# Designing a minibinder against Leifsonia VapC

The target is the ribonuclease VapC from Leifsonia.

Target sequence: MRAVVDTNVLITGLRAVPPEITEIAVSSISYAELEQGLVNPDVAPTVLAERRLHLLEIRRTFGRGLPFDDTAADYFGRVVEAVHAAGRSPRGRIADLMIAATARAHDAVVITHNTADFAGLERIVRVLPA

Starting binder: MDSPNFLRLDDYGSRKPLYFLLIIAILFKLYRRAEKNGKPLFDPSFIIKIIEKMSPEELKKYVEKVYDEDEGVDEETEDEFEDDYFGRRE

A model of the two together, with the target as the first chain:
């Protein structure tokens, strides 16, 4: 089984991997979010240095992220539709929804610390707790 | 320039990078906590160099120790960490 981790799992740590997961990847969207954290002007320089070291090790581990390509974009439309159908707003969680669409494009599950962030997407992508 | 985008987890040795990353994430969290309390610990880059040389078995044992020390981290702390990482949203 393939999995894609969400960004928060990368930041806080992947504590357990379900035994059925044999392949794991990072989305380029997660890399974009991590890069955003390196340029935050409100963050102390020592913290930025730690984030840079952490991101370097994440990139060493996973290599290139899964691109948000046209296939993922097509699934993203279905993901947003499912969020609306569940009575929820996609606002404030666009990156998570793009990651979910990317995972679906690769027949991968999403691993997250907070499965509630993906509620309503059960028909499109499987979500597993970290 | 086609490289695999998926890390394979087929054997015990292939999981070493995941244990390494987990230790790094927890150490940075603990270092942030100690700094907030005015008790800065070691330079995280030095510790990373030490654990990088460990075998997968040694790393697994250290994950258990470091994870036990991180026991009790709540969602409030995790949310605060996430906000600090991405900055304030408008």
């Amino acid at each position: 089984m393939r999995a894609v981790v969400d960004t928060n799992v990368l930041i806080t740590g992947l504590r357990a991997v379900p035994p059925e997961i044999t392949e794991i990847a990072v989305s380029s969207i997660s890399y974009a979010e991590l890069e955003q954290g390196l340029v935050n002007p409100d963050v102390a320089p020592t913290v930025l240095a730690e984030r840079r070291l952490h991101l370097l090790e994440i990139r060493r581990t996973f290599g290139r992220g899964l691109p948000f390509d046209d296939t993922a974009a097509d699934y993203f439309g279905r993901v947003v539709e499912a969020v609306h159908a569940a009575g929820r707003s996609p606002r404030g969680r666009i990156a998570d929804l793009m990651i979910a669409a990317t995972a679906r494009a690769h027949d991968a599950v999403v691993i997250t610390h907070n499965t509630a962030d993906f509620a309503g997407l059960e028909r499109i992508v499987r979500v597993l707790p970290a | 320039m086609d490289s695999p985008n998926f890390l394979r987890l087929d054997d015990y040795g292939s999981r070493k990078p995941l244990y390494f990353l987990l230790i790094i994430a927890i150490l940075f969290k603990l270092y942030r906590r100690a700094e907030k309390n005015g008790k800065p610990l070691f330079d995280p880059s030095f510790i990373i160099k030490i654990i990088e040389k460990m075998s997968p078995e040694e790393l697994k044992k250290y994950v258990e120790k470091v994870y036990d020390e991180d026991e009790g981290v709540d969602e409030e702390t995790e949310d605060e960490f996430e906000d600090d990482y991405f900055g304030r949203r408008e």

All structures here are computed, and whether an edit helps or hurts binding is a prediction that no experiment has checked.

## Helix 1, helix 4 and the N-terminal loop

The first variant combines F28Y, D84E and F86K, and ranks far better than the starting design. In helix 4, K86 keeps the phenylalanine's packing against target T7, I11 and E33, and adds hydrogen bonds to target N8 and the Q36 backbone. Lysine plausibly suits this mixed surface because it pairs a nonpolar stem with a polar tip. E84 retains the salt bridge to target R51 but loses a backbone hydrogen bond. In helix 1, Y28 leaves target E50, L53 and H54 for T12 as the binder shifts. No single edit can take the credit, and all three enter the baseline, the design on which further edits are made.

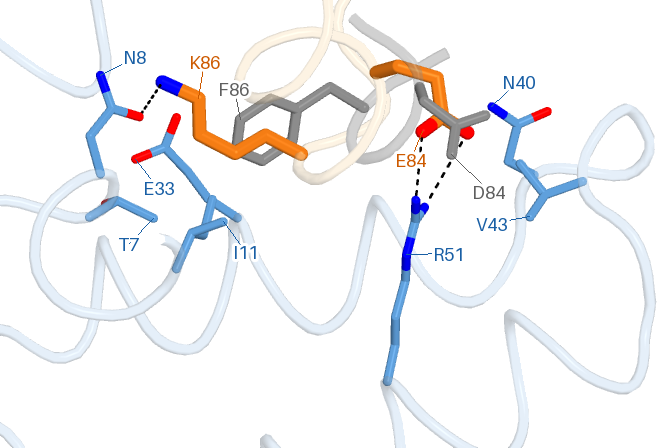
F86K and D84E near target N8, I11, E33 and R51, with old side chains gray, new ones orange and target residues blue. Here and below, any dashes link polar atoms that lie close in one sampled model; only those that persist from model to model count as bonds in the text.

With N5Y, K29L and E76A, the design is a far poorer predicted binder, and the edits are dropped. N5 had hydrogen-bonded to the backbone of target G65, while K29 and E76 had no stable contacts. The new complex cannot be modelled reliably, so the cause stays open.

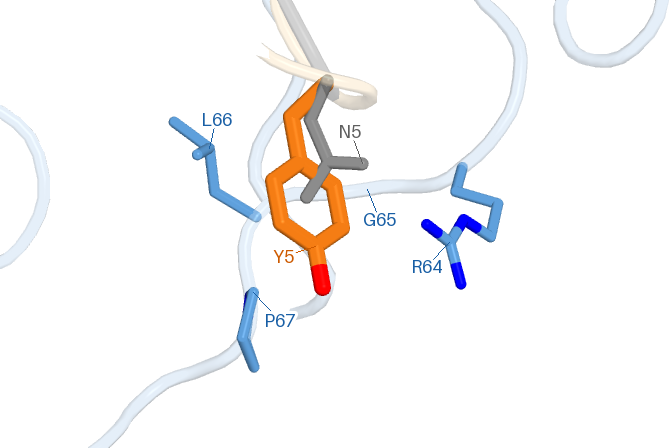
N5Y beside target R64, G65, L66 and P67.

The pair R8N and L22N ranks worse and is set aside. Binder position 8 only grazes the target with either residue. In helix 1, N22 trades leucine's packing on target R15 for packing and a hydrogen bond at target L14. That bond may not repay the cost of removing water from an amide.

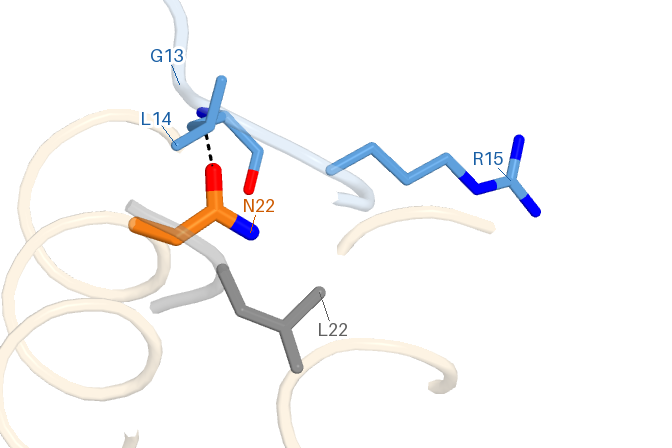
L22N with target G13, L14 and R15.

Making L22I together with Y67K is predicted to impair binding greatly, so the baseline stands. I22 moves from target R15 to V17, and K67 in helix 3 scarcely reaches the arginine that tyrosine packed against. Both edits withdraw packing from target R15, and the lysine may also be repelled by it.

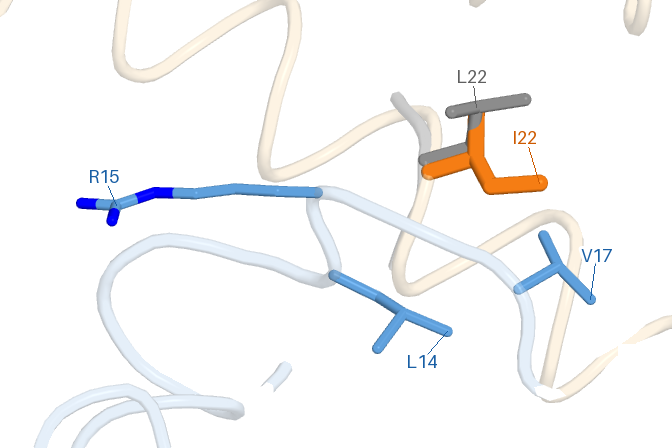
L22I with target L14, R15 and V17.

A variant carrying N5Y, L9N and A25T ranks better and becomes the baseline. In the N-terminal loop, Y5 gives up a hydrogen bond but spreads its ring across target R64 through P67. T25 keeps alanine's packing on target G13 and L14 and adds hydrogen bonds to the backbone of target T12 and L14. These gains may outweigh N9 losing leucine's contacts with target I21, T22 and I24. Evidently N5Y can be tolerated, despite its earlier showing in other company.

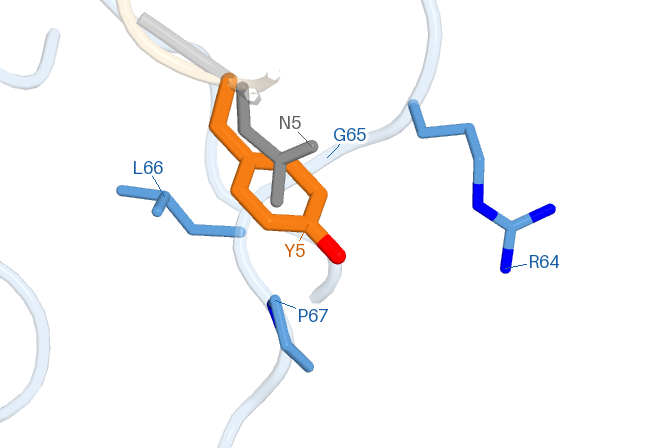
N5Y against target R64 through P67.

## Nonpolar contacts along the interface

L21A and L41V together give a far poorer predicted binder, and neither is kept. L21 in helix 1 packed against target L14, I24 and F62, and L41 in a loop lay against target V47 and E50. Neither smaller replacement holds a contact, suggesting that reach matters as well as nonpolar character.

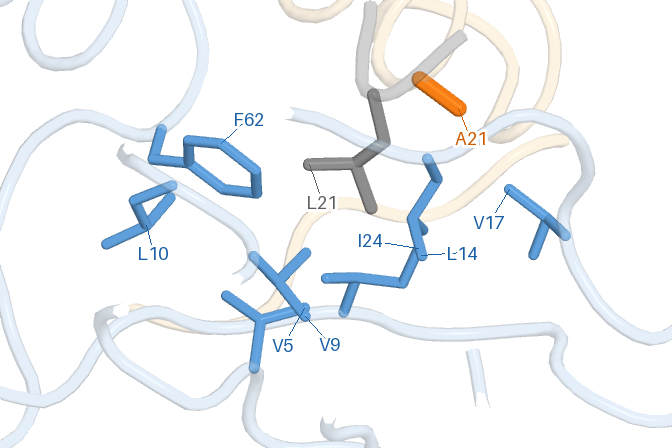
L21A among target L14, V17, I24 and F62.

The next variant, E64A with Y85V, ranks far worse and is discarded. A64 in helix 3 loses the salt bridge to target R15. V85 packs only on target E33, whereas tyrosine spanned target I11, L34 and R51. Either loss could be responsible.

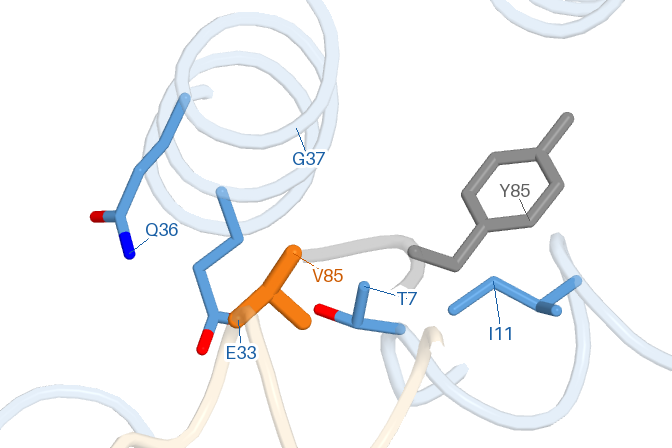
Y85V near target I11, E33 and G37, with the old binder overlaid on the new pose.

Combining S3T, N9L and F81Y is predicted to impair binding severely, leaving the baseline unchanged. T3 loses a faint contact with target R2, and L9 regains its contacts with target T22 and I24. Y81 stays on target I11, adding packing on target R51 and a hydrogen bond to the L34 backbone. These local gains do not explain the result, although the binder shifts and its own R15 loses a salt bridge to target E57.

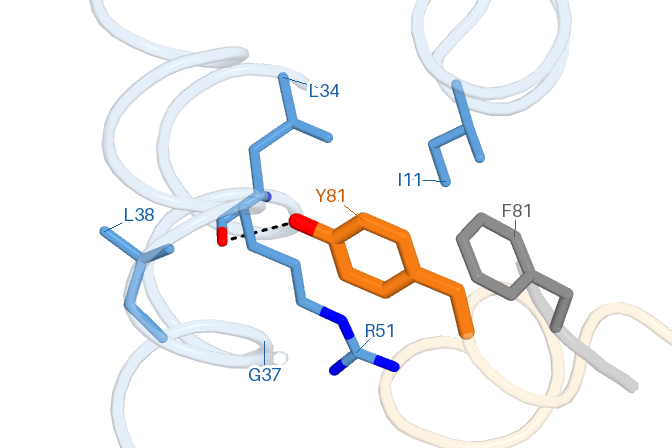
F81Y near target I11, L34 and R51, with the old binder overlaid on the new pose.

P4E with P17M also ranks far worse and is not adopted. Previously out of contact, position 4 now forms a salt bridge with target R64. M17 in helix 1 extends proline's contact with target F62 to V17 and I24. Elsewhere, binder F6 loses target V4 and A108, but the contacts offer no clear explanation.

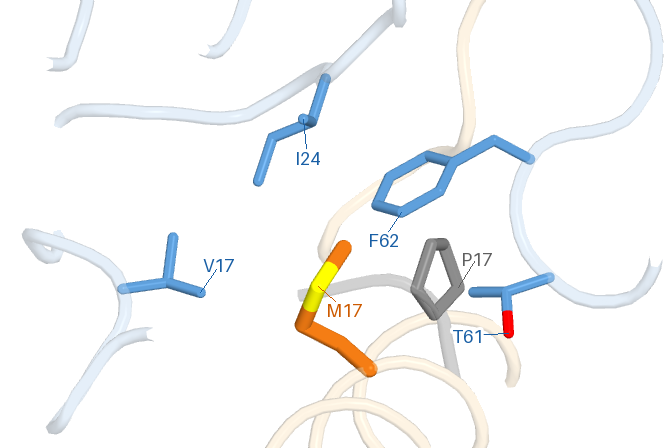
P17M with target V17, I24, T61 and F62.

When P17M is joined by T25A and Y85V, the result is a far poorer predicted binder, and the baseline holds. The binder shifts, and M17 finds no lasting partner. A25 loses threonine's hydrogen bonds and packing, while V85 again exchanges a broad contact for target E33 alone. Weakening helices 1 and 4 together is a likely cause.

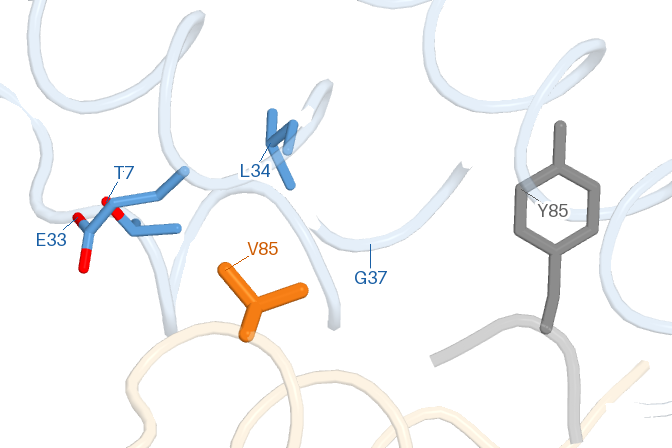
Y85V near target T7, E33 and L34, with the old binder overlaid on the new pose.

## The target helix around E50 and its surroundings

Pairing P17M with Y31K is predicted to improve binding, and both edits join the baseline. Y31 in helix 1 only brushed target V47, E50 and R51, whereas K31 packs on target E50 and forms a salt bridge with it. M17 moves from target F62 to T61, and in the shifted complex binder N9 hydrogen-bonds to the backbone of target I21 and T22. The new charge pair is an attractive explanation, though it is not tested alone.

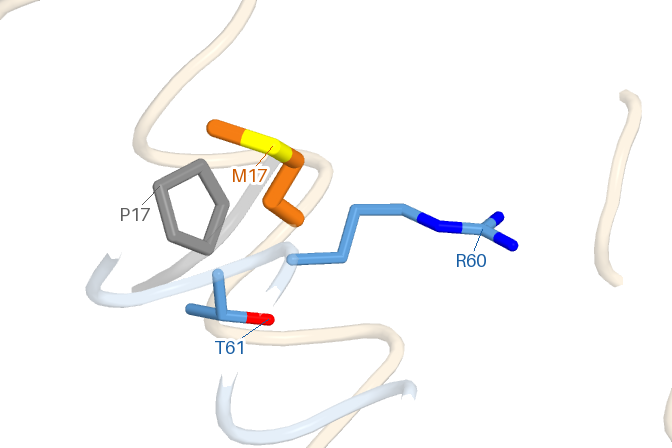
P17M near target R60 and T61, with the old binder overlaid on the new pose.

The variant with S3T and Y85V ranks far worse and is dropped. T3 again loses only a glancing contact with target R2. Y85 by now packs on target I11, L34, R51 and H54 and hydrogen-bonds to H54, while valine reaches just target E33 and Q36. Neighbouring binder K86 also loses packing, suggesting that the tyrosine helps seat helix 4.

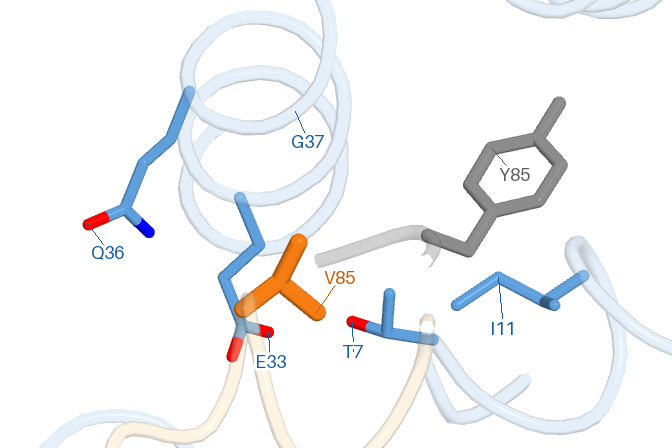
Y85V near target I11, E33 and Q36, with the old binder overlaid on the new pose.

Introducing Y67M, Y85Q and R89H yields a far poorer predicted binder, so none is retained. M67 keeps target R15 but loses L14, and H89 in the C-terminal loop loses the salt bridge to target D42. Q85 packs on target E33 and hydrogen-bonds to its backbone, which seems a poor substitute for the ring's wide coverage.

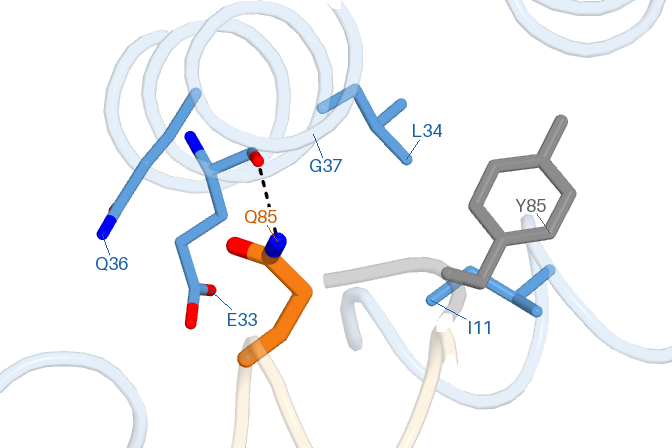
Y85Q near target I11, E33 and L34, with the old binder overlaid on the new pose.

S3D, L22Q and R89K leave the ranking about the same, and the baseline stays. D3 gains a salt bridge to target R2, while K89 loses the one to target D42. Q22 replaces packing on target L14 with hydrogen bonds to the backbone of target L14 and R15. The changes may offset one another, or each may matter little.

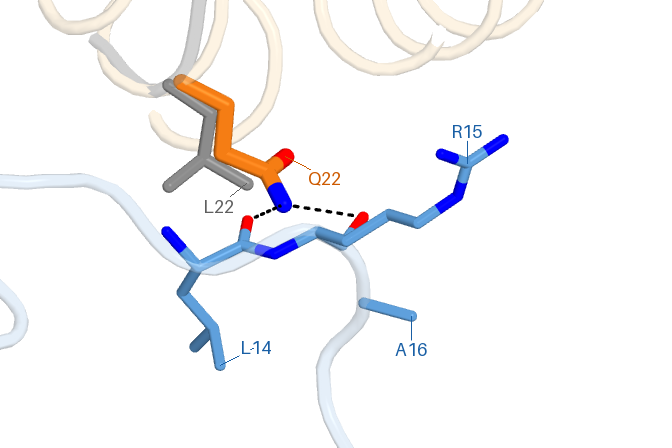
L22Q with target L14, R15 and A16.

K31L plus R88V is predicted to impair binding markedly, and both are discarded. R88 made only slight contact with target E33 and Q36, and valine makes none. L31 still packs on target E50 but cannot form the salt bridge, supporting the inference that charge matters here.

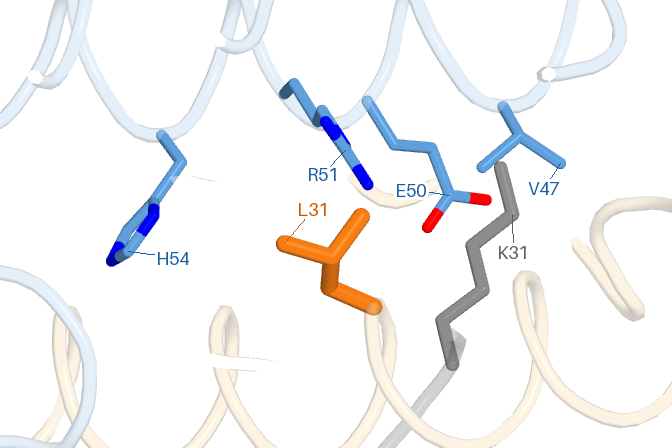
K31L near target V47, E50, R51 and H54, with the old binder overlaid on the new pose.

A variant with K31R, F81A and Y85K ranks worse and is not kept. R31 preserves the salt bridge to target E50, so suspicion falls on helix 4. A81 keeps target I11 but exchanges T12 for N8. K85 abandons target L34, R51 and H54 and takes over contacts that binder K86 made, including packing on target T7 and I11.

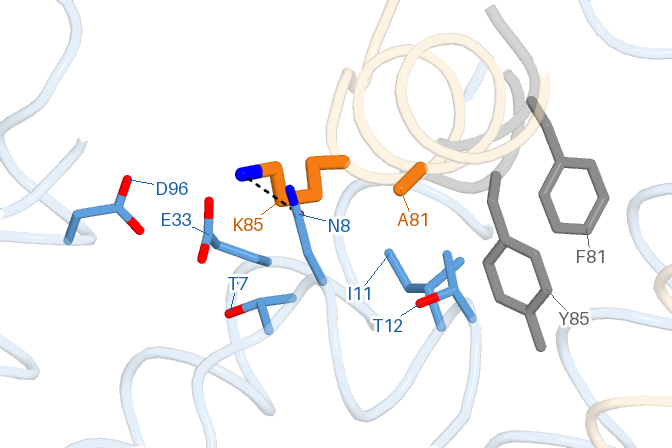
Y85K and F81A near target T7, N8, I11 and E33, with the old binder overlaid on the new pose.

## What the predictions favor

The best design is the baseline reached with P17M and Y31K. It also carries N5Y, L9N, A25T, F28Y, D84E and F86K, and ranks far better than the start, with a confidently modelled interface.

Final sequence: MDSPYFLRNDDYGSRKMLYFLLIITILYKLKRRAEKNGKPLFDPSFIIKIIEKMSPEELKKYVEKVYDEDEGVDEETEDEFEDEYKGRRE

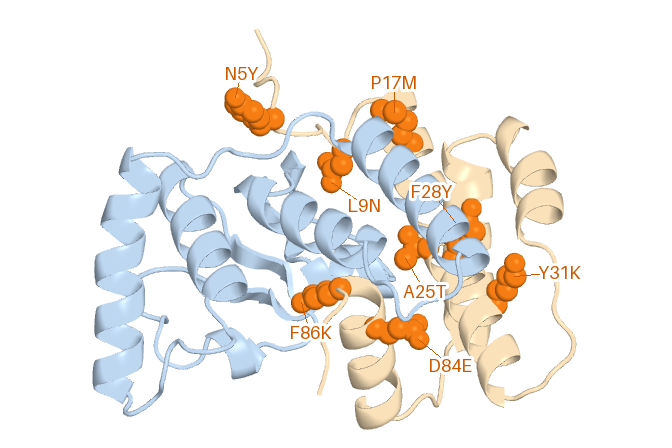
The final complex, with the target pale blue, the binder pale orange and side chains changed from the start as orange spheres.

Because the edits come in groups, each preference is an inference. In binder helix 4, the predictions favor tyrosine at 85 across target I11, L34, R51 and H54, since every variant that replaces it ranks lower. Around it, they favor phenylalanine at 81 on target I11, an acid at 84 facing target R51, and lysine at 86 beside target E33.

In helix 1, they favor leucine at 21 against target F62, threonine at 25 near target T12 and H54, and a positive charge at 31 facing target E50. Position 22 appears to accept glutamine as well as leucine. In the N-terminal loop, the favored arrangement places aromatic rings at 5 and 6 around target L66, with backbone hydrogen bonds from 7 and 9 to target I24 and T22. Target R15 appears to prefer tyrosine at binder position 67, with an acid nearby.

The predictions argue against shrinking the large packing residues, removing the charge at 31, or placing lysine at 67. They also caution against judging an edit by its own new contacts, since local gains can accompany a poorer predicted binder.